# Recognizing a strand edge on ribosomal protein uS17

An exposed strand edge poses a mixed chemical problem. Its backbone offers hydrogen bonds, its nonpolar side chains offer surface to bury, and the charges around it are already well served by water. A binder has to repay each group for the water it displaces. Here a nanobody faced such a site on bacterial uS17, a protein of the small ribosomal subunit.

Target sequence: MSETTVERGTRKVRKGTVVSKSGDKSITVRVERRLLHPIYGKVVKTSKKFHAHDEANVAKVGDTVTIMETRPLSKTKRWRLVSVEEK

Starting nanobody: QVQLQESGGGLVQAGGSLRLSCAASGSTSHILSWGWYRQAPGKEREQVAGITADGDIYYADSVKGRFTISRDNDTVYLQMNSLKPEDTAVYYCAASHSYLDRYTGRMNYWGQGTQVTVSS

Structure prediction before any mutation:
Amino acid sequence: MSETTVERGTRKVRKGTVVSKSGDKSITVRVERRLLHPIYGKVVKTSKKFHAHDEANVAKVGDTVTIMETRPLSKTKRWRLVSVEEK
Amino acid sequence: QVQLQESGGGLVQAGGSLRLSCAASGSTSHILSWGWYRQAPGKEREQVAGITADGDIYYADSVKGRFTISRDNDTVYLQMNSLKPEDTAVYYCAASHSYLDRYTGRMNYWGQGTQVTVSS
């Protein structure tokens, strides 16, 4: 039996597509979500843009990436690149 | 596709040194982490050392202070000093598209392994 132990602060993970790069080591990632409307019970699609740090400068526009919430860099970027989907 | 090729294994006396190399070829632009793993006969494979594209480095306690991992572009090295008979194993190079895989041990690509034998 395994058990996930979360330290102070839960790190959130999002998967999306890089839609732009701005400045050094900065990417903008579009993440789509499907939500079940709490009252009407139908599926709603939304999208949101996240600003993320790409320390190694590996991501390109069009890449599918995974980003993770980061607390120490809280200026304009709360997210960092953690993986790039191969394709 | 990425291919990994290890080299530098061999037979060495206890107290000696070896330097392993791992050359990556193919579509290497999205590799974010590399690792060296080893498997001795009858044992589970274990991570020995790891390095990431953003410069983070990991060593297993059993090799800390004796082994040094380094990277030059698509080539990763493992300098092994003060070798002990307990270090005898097949050593594997591995690579991943994720920084997180160094925590899980689930790597995308593996080399064929190189034998390291440390005689007493």

All structures were computed, so every effect on binding is a prediction and not a measurement. Numbering runs sequentially along each chain and follows no antibody scheme. Each trial mutated the best design so far, called the incumbent.

## CDR3 along the strand

Trial 1 combined S33Y+H97R. Binder S33 had no lasting target contact, while H97 made a main-chain hydrogen bond with target V84 and rested against E86. In the model, the variant looked like a better binder and became the incumbent. R97 kept those contacts, added packing and another hydrogen bond at target V84, and formed a salt bridge with E86, which also gained a hydrogen bond from binder Y109. Y33 found no steady partner, so the long, cationic arginine was the likelier cause, although neither mutation was tested alone.

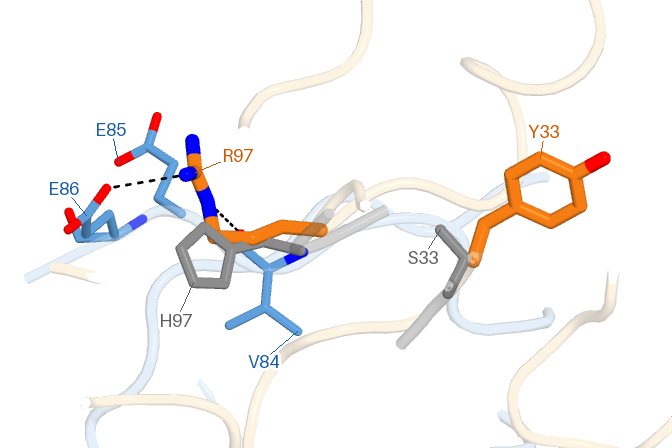
H97R and S33Y are shown with target V84, E85 and E86, with old side chains gray, new ones orange and target residues blue. Here and below, any dashes link polar atoms that lie close in one sampled model; the description keeps to bonds found in a majority of the models.

Trial 2 made Y99F, at a tyrosine that lay against target L81 and V82 and paired with the V82 backbone. Owing to this mutation, the predicted complex weakened greatly, and no reliable binding arrangement emerged. Only a hydroxyl had been removed, and the tyrosine's contacts did not explain why it mattered so much.

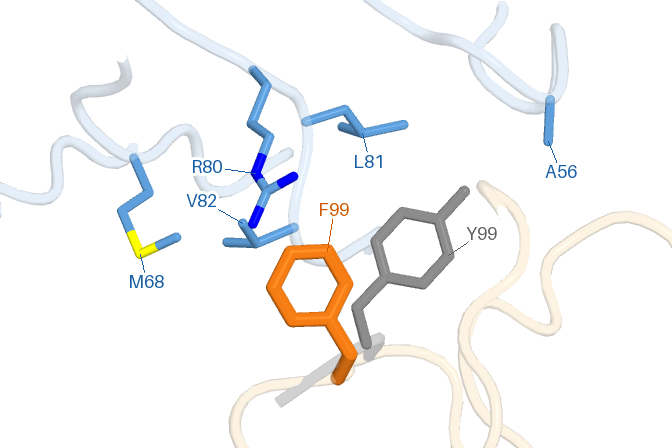
Y99F is shown with target A56, M68, R80, L81 and V82.

Trial 3, Y99E+L100F, changed the same tyrosine and the leucine that covered target M68 and V82. When the pair was applied, computed binding went down sharply, and the nanobody could not be placed with confidence. A carboxylate beside nonpolar side chains may have been costly, or the larger ring may have fitted poorly, but the effects could not be separated.

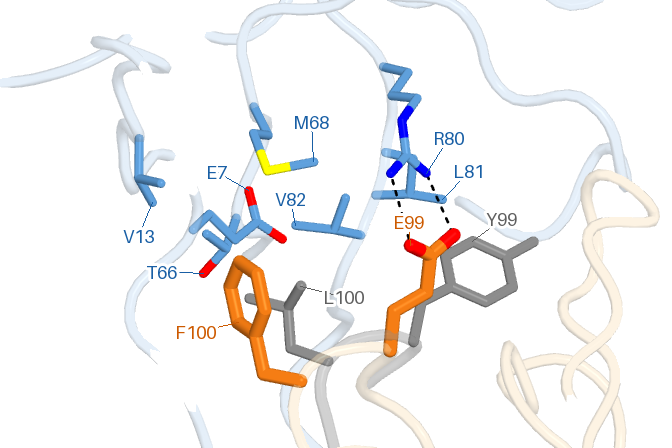
Y99E+L100F is shown with target residues including M68, L81 and V82.

## CDR1 and CDR2 at the neighboring loop

Trial 4 introduced D54M+Y103L. Binder D54 touched target E55, whereas Y103 had no persistent partner. Predicted affinity turned out essentially unchanged, and the incumbent stayed. M54 still touched target E55, L103 remained unengaged, and binder Y109 lost its hydrogen bond to target E86. Removing an acid from beside another acid thus brought no net benefit in this pairing.

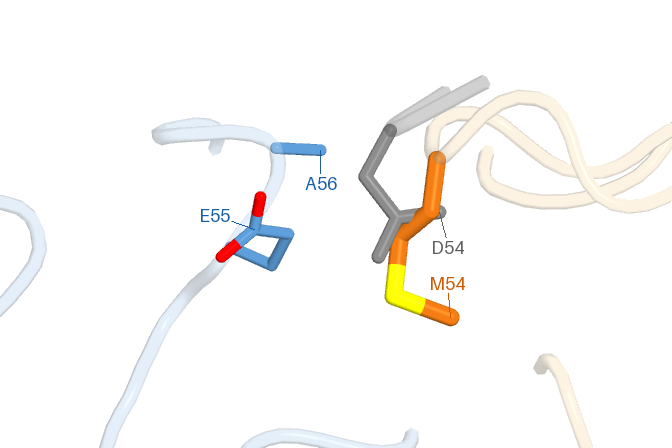
D54M is shown with target E55 and A56.

Trial 5 made S29R, at a serine that only grazed target V58 and K60. The modelled mutant looked like an even trade and was not kept. R29 formed a salt bridge with target D63, hydrogen-bonded to the V58 backbone and lay along K60. However, it brought positive charge near target K60 and K87, and binder H30 lost its hydrogen bond to D63. These gains and costs plausibly cancelled.

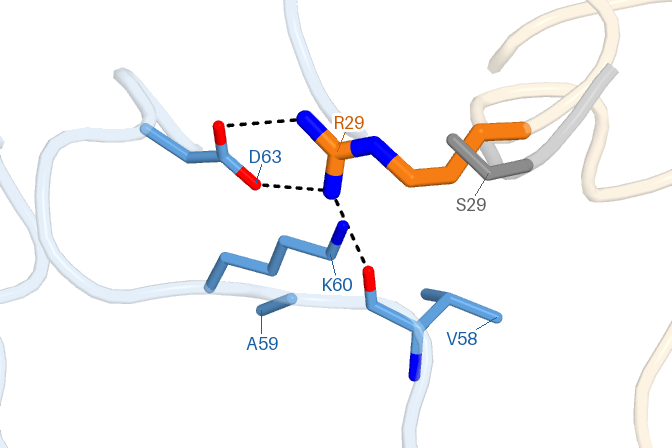
S29R is shown with target V58, A59, K60 and D63.

Trial 6 tested H30K, replacing the histidine that hydrogen-bonded to target D63 and leaned on V84. The predicted grip neither tightened nor loosened, so the histidine stayed. K30 made a salt bridge with target D63 and still touched V84, apparently exchanging one polar contact for another of similar worth.

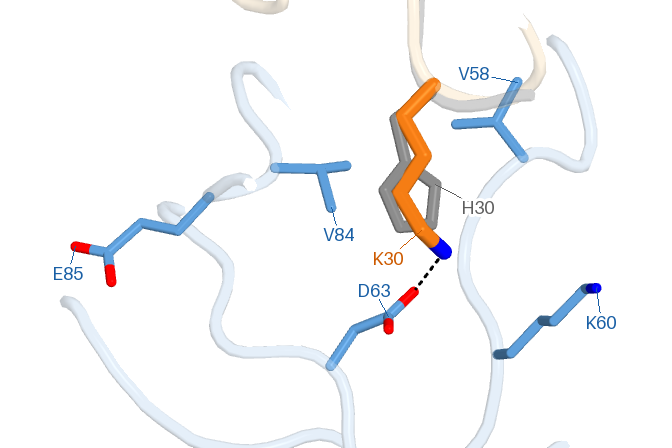
H30K is shown with target V58, K60, D63, V84 and E85.

Trial 7, D54R+Y99F, altered the aspartate beside target E55 and the tyrosine over L81 and V82. The variant looked like a far worse binder in the model, with no dependable bound structure. Y99F had done much the same alone, so the trial revealed little about arginine at binder position 54.

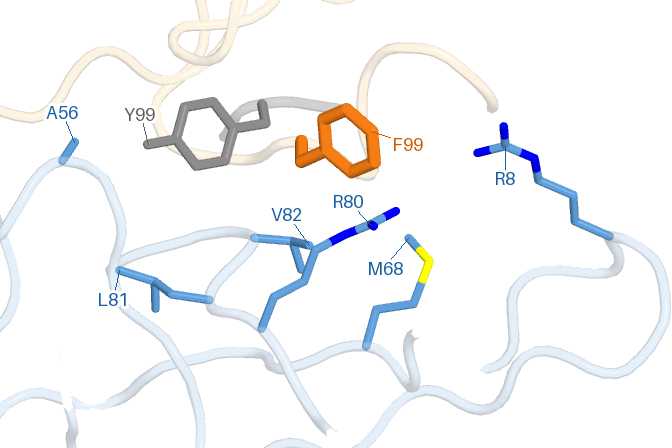
Y99F is shown with target residues including M68, R80, L81 and V82.

Trial 8 made H30V, again replacing the histidine that met target D63 and V84. With this mutation, the computed complex weakened severely, and its geometry became uncertain. Valine is short, branched and nonpolar, and it probably left target D63 without a partner. When the same hydrogen bond disappeared in trial 5, binder R29 had been there to compensate.

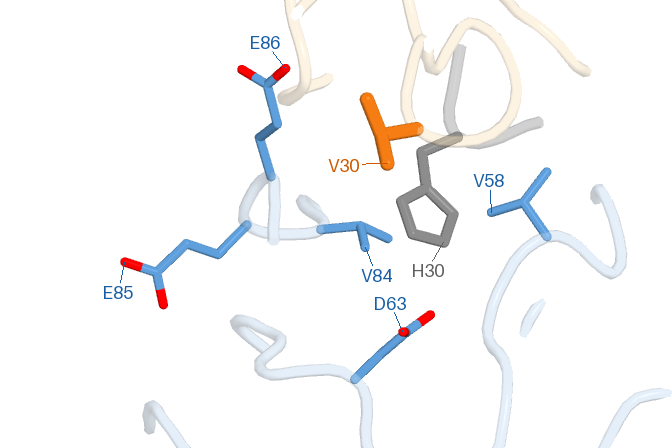
H30V is shown with target V58, D63, V84, E85 and E86.

Trial 9 joined S29R+D54T, at the serine that brushed target V58 and K60 and the aspartate against E55. With both applied, predicted binding went up, and the variant became the incumbent. R29 again engaged target V58, K60 and D63 at the expense of binder H30's hydrogen bond, but this time its charge was not close to target K87. T54 touched target A56 as well as E55, and binder R97 gained contact with target E85. Since S29R alone had been neutral, the small, uncharged threonine seemed to tip the balance, either by itself or together with the arginine.

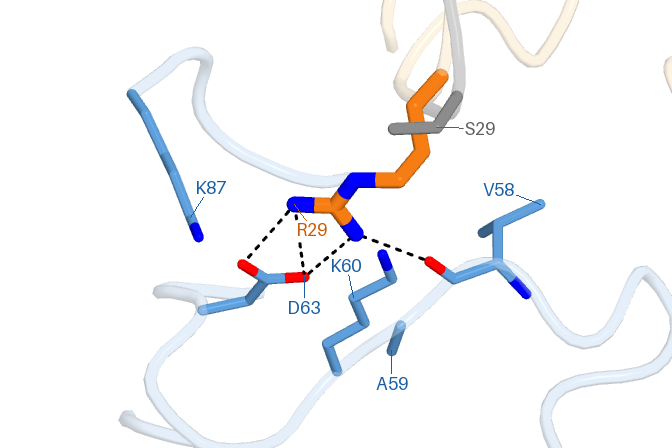
S29R is shown with target V58, A59, K60, D63 and K87.

Trial 10 made R29K+Y103F. The arginine held target V58, K60 and D63, while the tyrosine now skimmed target M1. Computed affinity came out about the same, and the incumbent was retained. K29 only grazed target V58, F103 had no steady contact, and binder R97 withdrew from target E85. Binder H30, however, recovered its hydrogen bond to target D63, which suggested that positions 29 and 30 could cover for each other at this carboxylate.

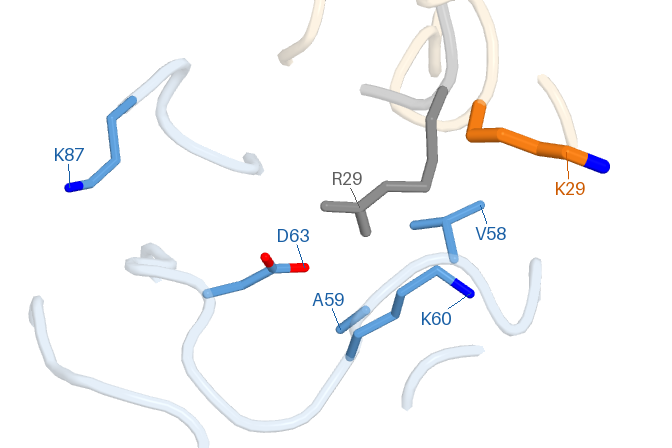
R29K is shown with target V58, A59, K60, D63 and K87.

## Packing around target S83

Trial 11 tested L32F, at a leucine that rested on target V58 and S83. The mutant looked like a large step backward in predicted binding, and no trustworthy arrangement was found. A rigid aromatic ring may have been too bulky for the space that leucine filled.

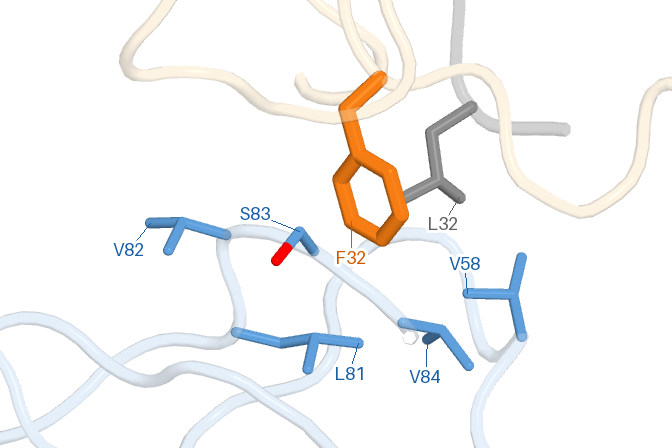
L32F is shown with target V58, L81, V82, S83 and V84.

Trial 12 combined S27P+S98Y. Binder S27 scarcely reached target E86, whereas S98 hydrogen-bonded to the backbone of target V82 and sat against S83. The modelled grip loosened drastically, leaving no well-defined complex. Tyrosine could have crowded the paired backbones, though proline might also have distorted CDR1.

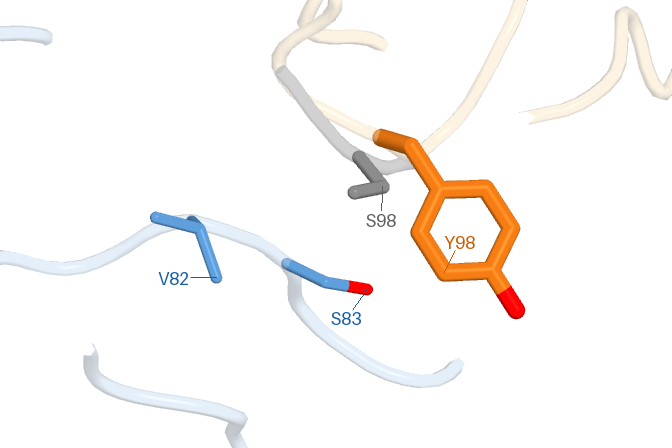
S98Y is shown with target V82 and S83.

## Target D63 and the acidic tail

Trial 13 returned to H30K. In this incumbent, the histidine touched target V84 and E86 but had no bond to D63. The variant looked like a better binder in the model and became the incumbent. K30 joined R29 in forming salt bridges with target D63, kept the V84 contact, and hydrogen-bonded to the backbone of E85 and E86, although binder R97 lost its packing against E85. Those backbone bonds had been absent in trial 6, which may explain why the same mutation fared differently in a new background.

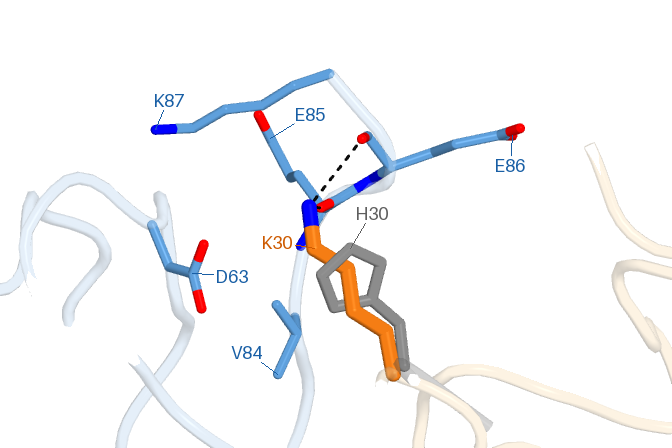
H30K is shown with target D63, V84, E85, E86 and K87.

Trial 14, R29N+R97H, replaced the arginine at target V58, K60 and D63 and the arginine at V84 and E86. Owing to the pair, the predicted complex weakened, and both arginines were retained. N29 only brushed target V58. H97 preserved the main-chain pairing with target V84 and still touched E86, but lacked the salt bridge and the extra V84 contacts. Binder K30 also lost its bond to the target E85 backbone. The loss of charge pairing at both sites was a likely cause, with neither share isolated.

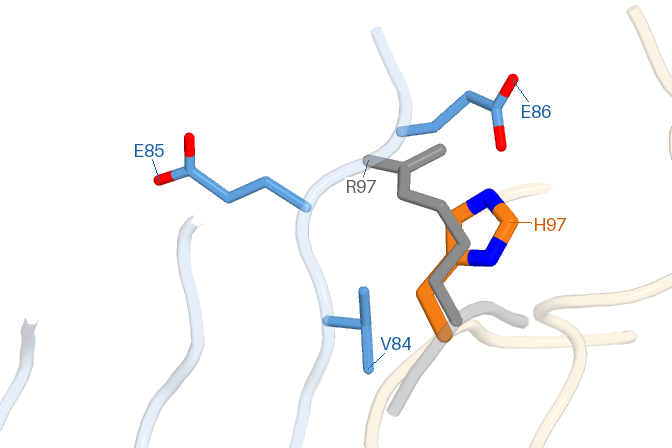
R97H is shown with target V84, E85 and E86.

Trial 15 made S98K, at the serine that bonded to the target V82 backbone and touched S83. When it was applied, expected binding fell steeply, and the model settled on no credible placement. Together with trial 12, this suggested that the position had little room for a large side chain, needed the serine hydroxyl, or both.

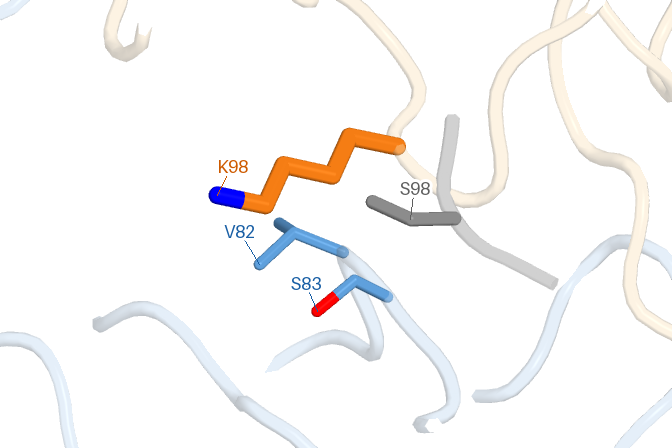
S98K is shown with target V82 and S83.

Trial 16 made R29S+K30R. Both old residues paired with target D63, with R29 also bonding to the target backbone at V58, and K30 at E85 and E86. Predicted affinity turned out lower, and the incumbent stood. S29 made only glancing contact with target V58. R30 kept the D63 salt bridge and V84 packing, but lost the backbone bonds and lay against the like-charged target K60. Either the loss of R29 or a poorer fit of arginine at position 30 could have been responsible.

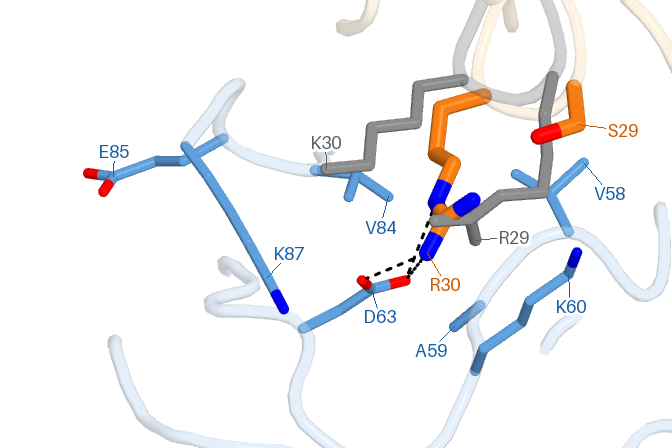
K30R and R29S are shown with target residues including V58, K60, D63, V84 and E85.

## The interface as a whole

The best design came from trial 13 and carried S29R+H30K+S33Y+D54T+H97R. It was predicted to bind far better than the starting nanobody, and its interface was modelled with confidence.

Final nanobody: QVQLQESGGGLVQAGGSLRLSCAASGSTRKILYWGWYRQAPGKEREQVAGITATGDIYYADSVKGRFTISRDNDTVYLQMNSLKPEDTAVYYCAASRSYLDRYTGRMNYWGQGTQVTVSS

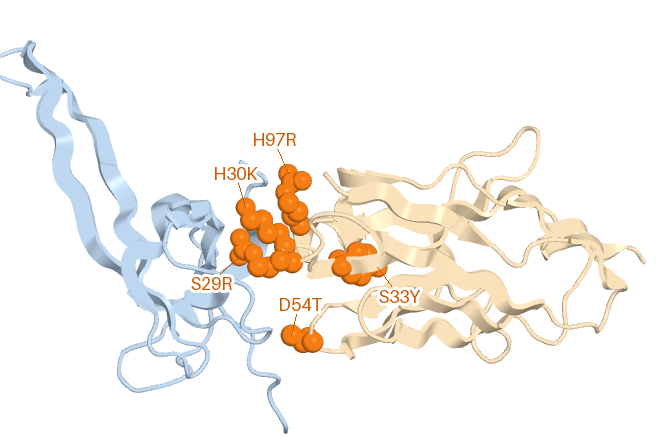
The whole final complex is shown with the target pale blue, the binder pale orange and the side chains that differ from the start as orange spheres.

The predictions favored a binder whose CDR3 paired with the target backbone at V82 and V84. That core was best served by a small serine at binder position 98, tyrosine at 99 and leucine at 32, with L100 covering target M68 and V82. Larger residues at 32 or 98 and loss of the tyrosine hydroxyl at 99 were the changes to avoid, while position 100 was never varied alone.

Around the core, the predictions favored long cations that could reach both a target carboxylate and nearby backbone: arginine at binder position 97 for target E86, and lysine at 30, accompanied by arginine at 29, for target D63. A short nonpolar residue at 30 was strongly disfavored. Threonine at binder position 54 suited target E55 and A56, whereas binder Y33 had no demonstrated role. A new salt bridge did not always raise predicted affinity, and it appeared most useful when it added to existing contacts without displacing them.